Designing a minibinder against ClpS

Binding ClpS, a gammaproteobacterial adaptor of the ATP-dependent Clp protease, posed a problem of mixed chemistry. The site combined nonpolar side chains, charged residues and polar backbone, and any polar group stripped of water would need a new partner. All structures and outcomes here were computed from models of the interface, not measured.

Target sequence: MNFVVYVLESFFAMAPEVAQRIMLEIHNKGEGICGVFSKQIAETKVTCVNDFSKENQHPLICTMQKE

Starting binder, 82 residues: MPAPPSPEDERREIERFYELADRYAEELNREILEEGADGAGDEDELARLFRRAVLSNPEARRLLRRYPREFREYLAVLIRFR

Predicted complex (target, then binder):
Amino acid sequence: MNFVVYVLESFFAMAPEVAQRIMLEIHNKGEGICGVFSKQIAETKVTCVNDFSKENQHPLICTMQKE
Amino acid sequence: MPAPPSPEDERREIERFYELADRYAEELNREILEEGADGAGDEDELARLFRRAVLSNPEARRLLRRYPREFREYLAVLIRFR
Repeated sequence: MNFVVYVLESFFAMAPEVAQRIMLEIHNKGEGICGVFSKQIAETKVTCVNDFSKENQHPLICTMQKE
Repeated sequence: MPAPPSPEDERREIERFYELADRYAEELNREILEEGADGAGDEDELARLFRRAVLSNPEARRLLRRYPREFREYLAVLIRFR
């Protein structure tokens, strides 16, 4: 729980109450939308979050969806 | 017929397009963060709202018409468990 909230706060600049809401959405719906970004920024966020999750042996996966 | 833009001019126009699109994406993201995911709906609705916001600006419309490939490179970012 704290890991997901930390990622949302740190990598997506979310306020704590927003991060907790998105974390619950991930649990309830299987995924949560973090925002819309340019491809370069989206790729950076996906890479950074996934690397951080792997370093911490956490099952969190960040992806980007093409329109 | 005017000469085609130089590579430097084209790059400058694309940079300006990204600046405008980033501003609209930032505003949409702020609305999501303040209202929550229920207010924004699913990713299809998010993409539709983003396009509507960009298309409401005449300069953005002109740049989108000229650089449609660059616009298609705005992406929703999602988190899930493995």

At the start, binder residues 74 to 81 formed a strand hydrogen-bonded to the target's backbone, with two helices alongside. Each variant was made from, and compared with, the best design so far, called the current lead. Swaps always refer to the binder.

(1) With p.Leu33Arg+p.Asp38Gly, recognition of the target was predicted to improve. Leu33 had rested against target Met14 and Val18, whereas arginine only grazed them and Phe12. Gly38 gave up the aspartate's salt bridge to target Lys29. Deeper in the interface, binder Ile79 reached target Leu8. The local losses did not explain the gain, and neither swap could be credited alone. Both were carried forward.

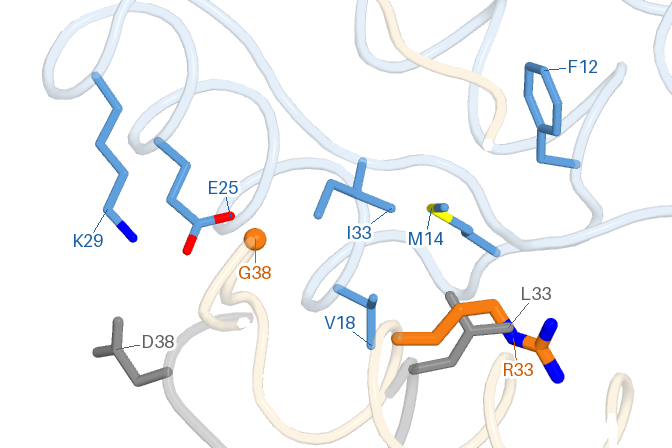
The p.Leu33Arg+p.Asp38Gly swaps, with old side chains in gray, new ones in orange and target residues, including Met14, Val18 and Lys29, in blue. The close-ups each come from a single predicted structure, whose polar contacts are dashed; the text goes by what most predictions agree on, which may be fewer bonds.

(2) Applied to the current lead, p.Asp44Arg+p.Leu75Asn yielded a looser predicted binder, which could not be placed reliably on the target. Asp44 had only brushed target Gln65, but Leu75 had nestled among target Lys39, Ala42, Met64, Gln65 and Lys66. A shorter, polar amide probably suited that niche poorly, although the swaps were not separated. The pair was discarded.

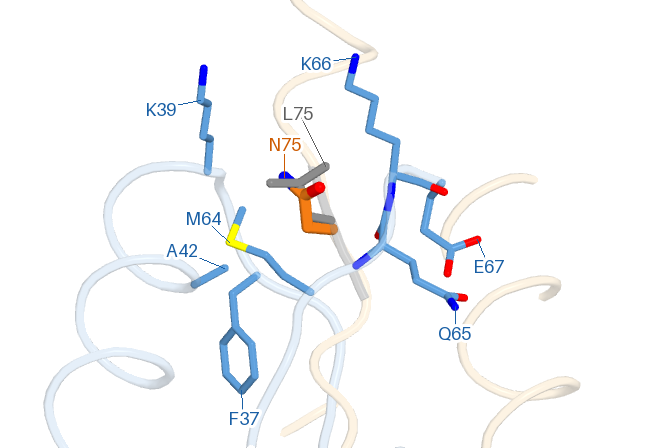
The p.Leu75Asn swap beside target Lys39, Ala42, Met64, Gln65 and Lys66.

(3) The p.Glu73Tyr+p.Val77His change hurt predicted binding badly, and no dependable complex emerged. Glu73 had formed a salt bridge with target Lys39, which tyrosine could not replace. Val77 had sat against target Phe12, Phe37 and Ala42, a nonpolar setting likely to disfavor a larger, polar imidazole. Either swap could have been responsible, and neither was kept.

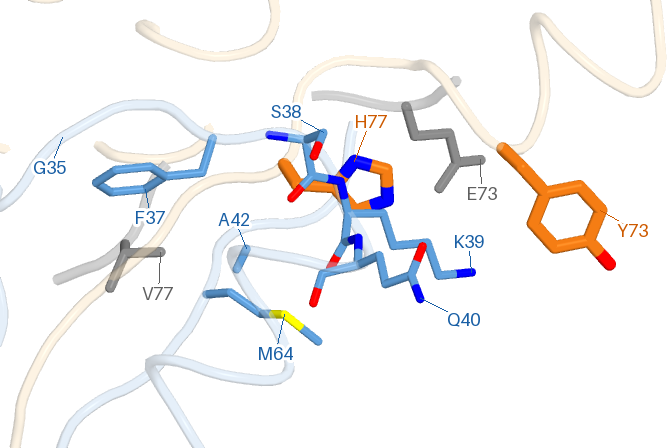
The p.Glu73Tyr+p.Val77His variant laid onto the earlier design's pose, near target Phe37, Lys39 and Ala42.

(4) When p.Ala40Ser+p.Ala47Phe was applied, predicted binding went up. Position 40 stayed marginal, trading a glancing contact with target Ile33 for one with Glu25. Ala47 had lacked a stable partner, but phenylalanine reached target Lys66 and Glu67. Charged side chains have nonpolar stems that a ring can cover, a plausible source of the gain, though this pair could not establish it. Both swaps joined the lead.

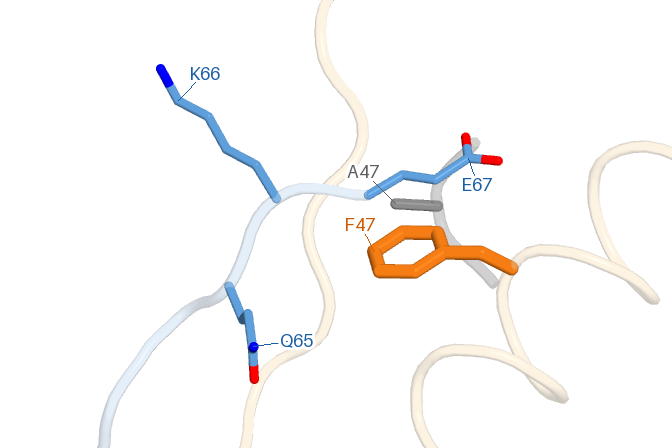
The p.Ala47Phe swap beside target Gln65, Lys66 and Glu67.

(5) Taken alone, p.Val77Ala was predicted to bind less tightly than the current lead. Alanine preserved the backbone hydrogen bonds to target Cys34 and Gly35 and still met Phe37, but it lost Phe12 and Ala42. Backbone pairing was apparently not enough, since valine's branches had filled nonpolar space that a methyl group left empty. Valine stayed.

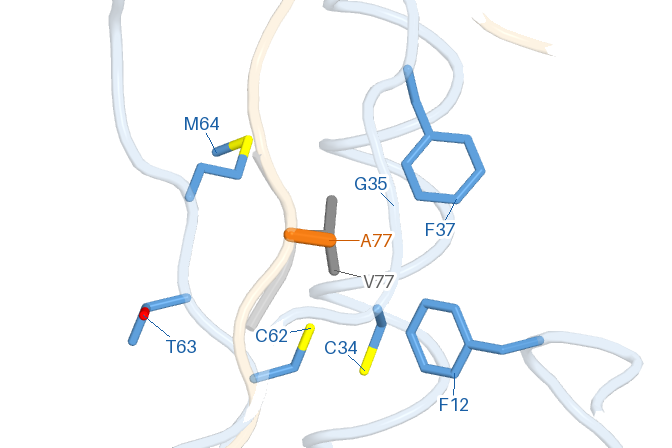
The p.Val77Ala swap among target Phe12, Cys34, Gly35 and Phe37.

(6) Modelling p.Ser40Phe suggested better binding. Serine had skimmed target Glu25, and phenylalanine found no lasting partner at all. Elsewhere, binder Ile32 and Arg33 settled against target Met14, and binder Ile79 met target Gly32. Any benefit was presumably indirect, perhaps through the shape of the loop. Phe40 was carried forward.

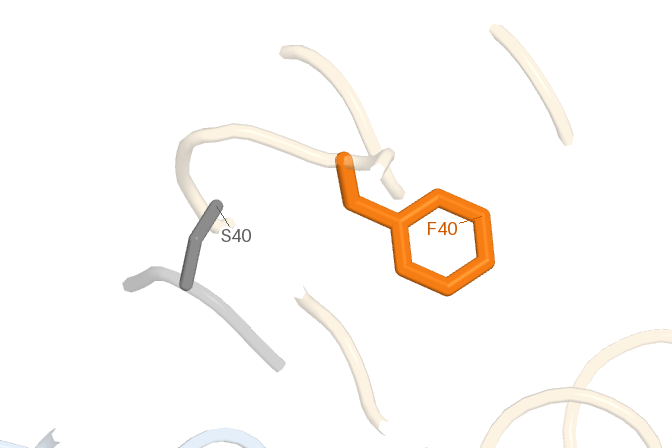
The p.Ser40Phe swap, with the old binder laid onto the new pose and no target residue close enough to be drawn.

(7) With p.Glu43Leu, recognition was expected to improve. Glu43 had touched target Gln65 while holding its negative charge near target Glu31. Leucine kept the Gln65 contact and added target Ile33. The swap probably both relieved repulsion and covered a nonpolar side chain, and the variant became the current lead.

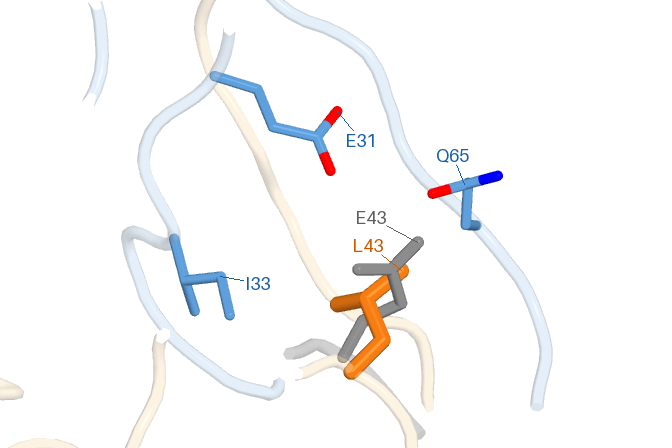
The p.Glu43Leu swap beside target Glu31, Ile33 and Gln65.

(8) Introducing p.Leu75Gln+p.Val77Phe yielded a much looser predicted binder with no trustworthy placement. Glutamine brought a polar group to the position that had faced target Ala42 and Met64, while phenylalanine needed far more room than valine had occupied beside target Phe12 and Phe37. Polarity, crowding or both may have disrupted the strand's fit. Both swaps were dropped.

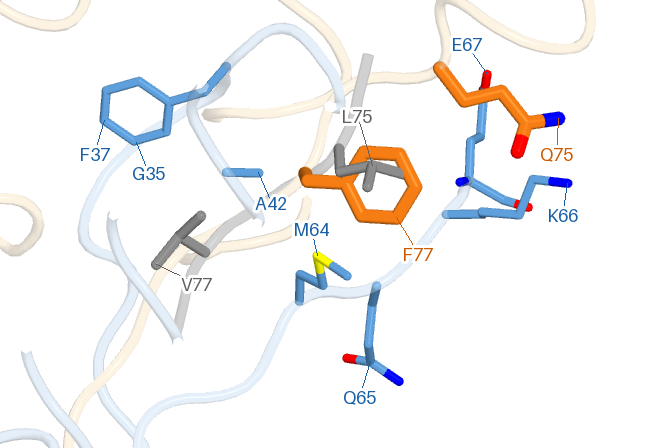
The p.Leu75Gln+p.Val77Phe variant laid onto the earlier design's pose, near target Phe37, Ala42 and Met64.

(9) The p.Phe81Leu change hurt modelled binding severely. The ring had spanned target Val4, Ile26, His58, Pro59 and Leu60, whereas leucine held only Ile26 and Leu60. Binder Ile79 also lost target Leu8 and Gly32, though it gained Phe12. Since both residues are hydrophobic, the pocket seemed to need the ring's size and shape. Phe81 was retained.

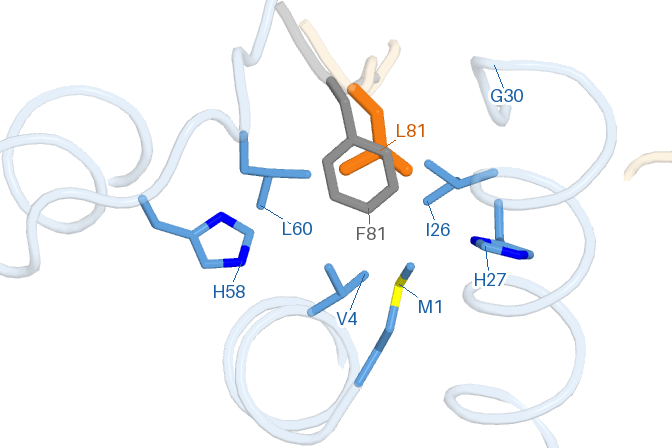
The p.Phe81Leu swap among target Val4, Ile26, His58 and Leu60.

(10) Once p.Leu46Val was applied, computed binding went down. Leucine had leaned on target Val36, and valine met target Ile33 instead. The shorter side chain apparently could not reach the original partner, and its beta branch may also have suited the binder's helix less well. The lead was unchanged.

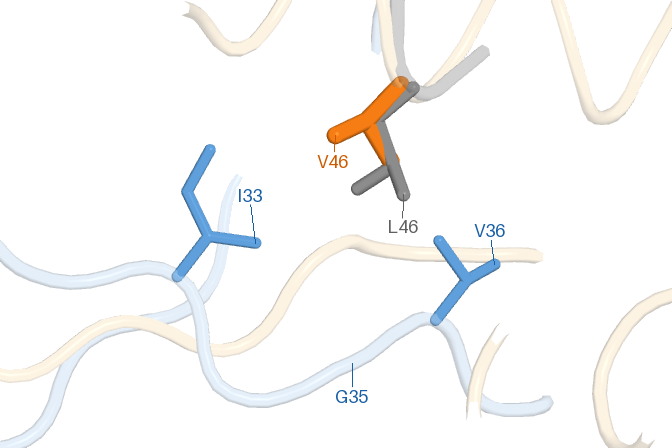
The p.Leu46Val swap near target Ile33, Gly35 and Val36.

(11) On its own, p.Ser6Leu was predicted to bind far less tightly than the current lead. Neither residue made a persistent target contact from this loop. Binder Ala25 lost target Val36 and binder Ile79 lost target Gly32, but these distant shifts offered no clear explanation for so large a drop. Serine stayed.

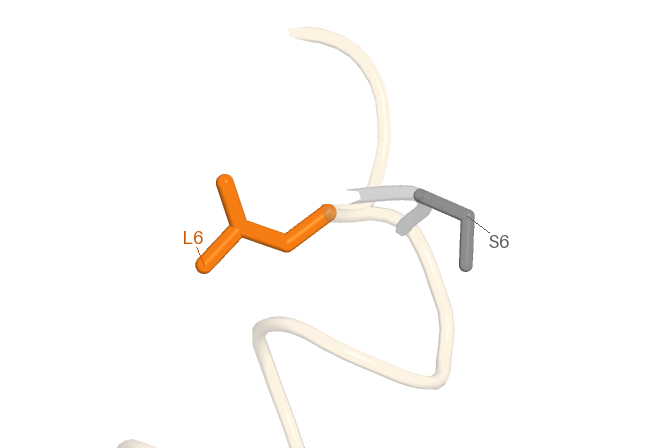
The p.Ser6Leu swap, with the old binder laid onto the new pose and no target residue within drawing range.

(12) Modelling p.Phe47Glu suggested much poorer binding. Glutamate still touched target Glu67 but lost Lys66, forming no salt bridge with it. Removing the ring's broad face and putting an acid beside another acid were both plausible costs. This supported a role for Phe47 in variant 4, and the ring was kept.

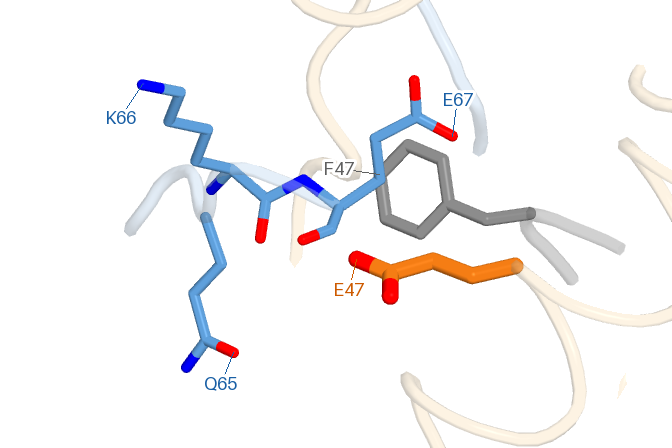
The p.Phe47Glu swap beside target Lys66 and Glu67.

(13) With p.Phe40Ser, recognition was predicted to continue essentially unaltered. Phenylalanine had by now come to graze target Ile33, while the restored serine made a hydrogen bond involving backbone with target Lys29. Reversing variant 6 thus had no clear cost in this later lead, which cast doubt on any specific need for the ring. Phe40 remained nonetheless.

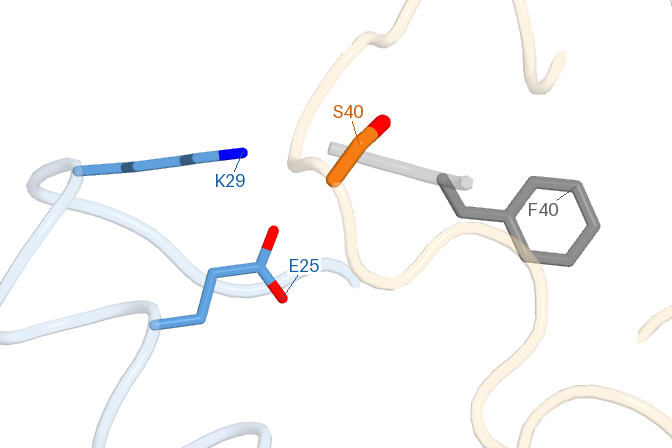
The p.Phe40Ser swap near target Glu25 and Lys29, with the old binder laid onto the new pose.

(14) Making p.Arg82Tyr yielded a predicted binder about equivalent to the current lead. Tyrosine, like arginine, lay against target Pro59 and Ile61 and kept the backbone hydrogen bond to Pro59. This terminal position seemed to work through its backbone and side-chain bulk, with little need for charge. The swap was not adopted.

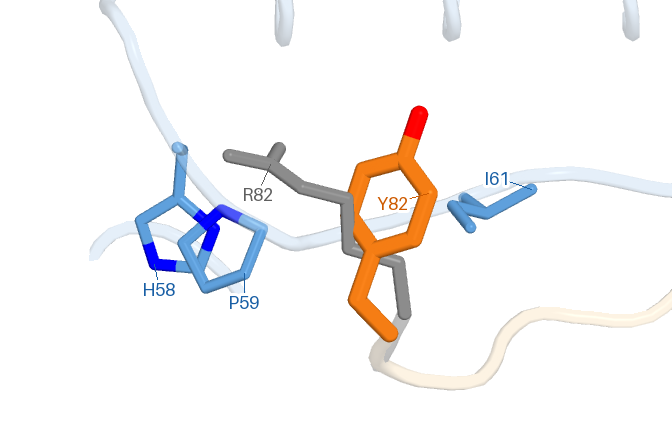
The p.Arg82Tyr swap beside target His58, Pro59 and Ile61.

(15) The p.Gly36Ala+p.Phe40Ser change was roughly neutral for predicted binding. Ala36 lost the glycine's faint contacts with target Val18 and Arg21, and binder Glu35 lost its hydrogen bond to Arg21. Ser40 only skirted target Glu25 and Lys29. Together with variant 13, this suggested a fairly tolerant loop. Neither swap was carried forward.

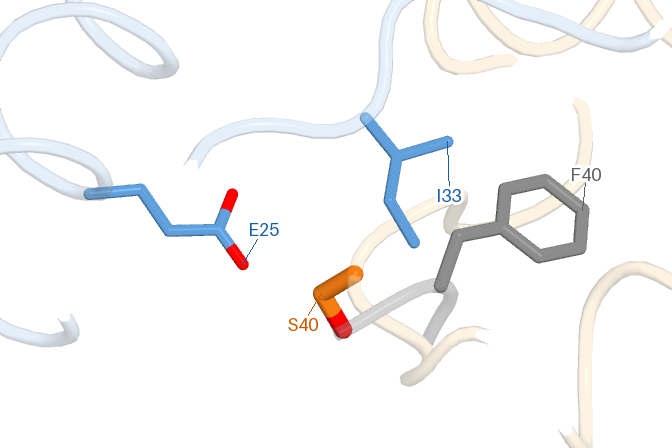
The p.Phe40Ser swap near target Glu25 and Ile33.

(16) When p.Asp22Leu was applied, predicted binding fell. Aspartate had lightly touched target Ser38, leucine found no regular partner, and binder Ala25 lost target Val36. An exposed leucine may have unsettled this helix's fit, but the contacts left the cause uncertain. Asp22 stayed.

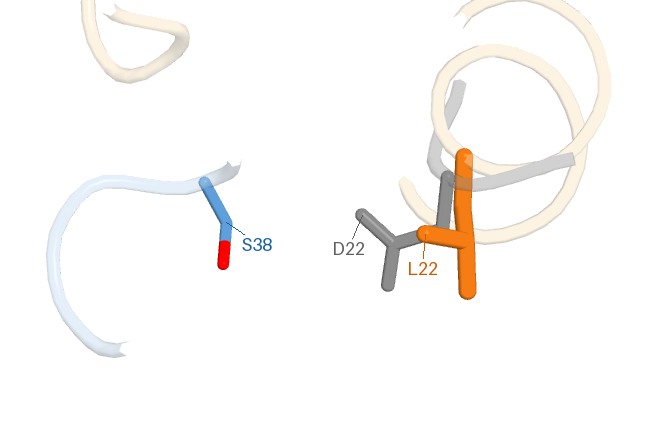
The p.Asp22Leu swap near target Ser38.

The best design overall was variant 7, which differed from the start by p.Leu33Arg+p.Asp38Gly+p.Ala40Phe+p.Glu43Leu+p.Ala47Phe. It was predicted to bind far better than the starting binder, and its interface was modelled with confidence.

Final sequence: MPAPPSPEDERREIERFYELADRYAEELNREIREEGAGGFGDLDELFRLFRRAVLSNPEARRLLRRYPREFREYLAVLIRFR

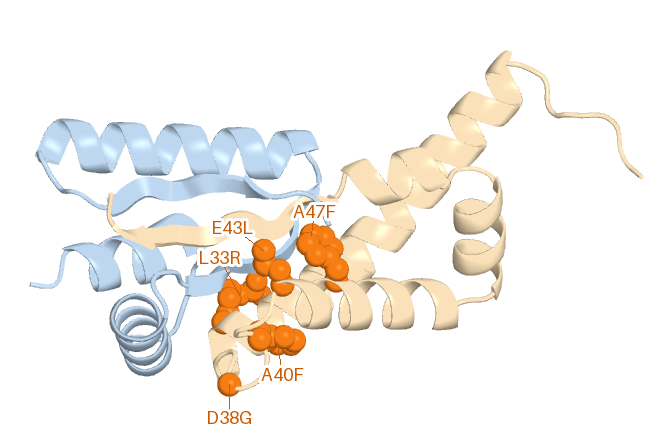
The whole final complex, with the target in pale blue, the binder in pale orange and side chains that differ from the start as orange spheres.

The predictions favored a binder strand paired with the target's backbone and anchored by well-fitted nonpolar side chains. Position 81 wanted an aromatic ring near target Val4, Ile26 and Leu60, and position 77 did best with valine against target Phe12, Phe37 and Ala42. Leu75 was changed only alongside other swaps, and Ile79 never, but both made extensive contacts and appeared worth preserving. On the adjoining binder helix, the models preferred Leu43 by target Ile33, Leu46 reaching target Val36, and Phe47 across target Lys66 and Glu67. Binder positions 36, 40 and 82 tolerated the alternatives tried.

The models argued against shrinking the anchors, against acids facing target Glu31 or Glu67 and, less certainly, against polar residues at binder positions 75 and 77 or extra bulk at 77. Leucine at binder position 6 or 22 also fared worse, so added hydrophobicity was best justified where the target offered a surface to cover.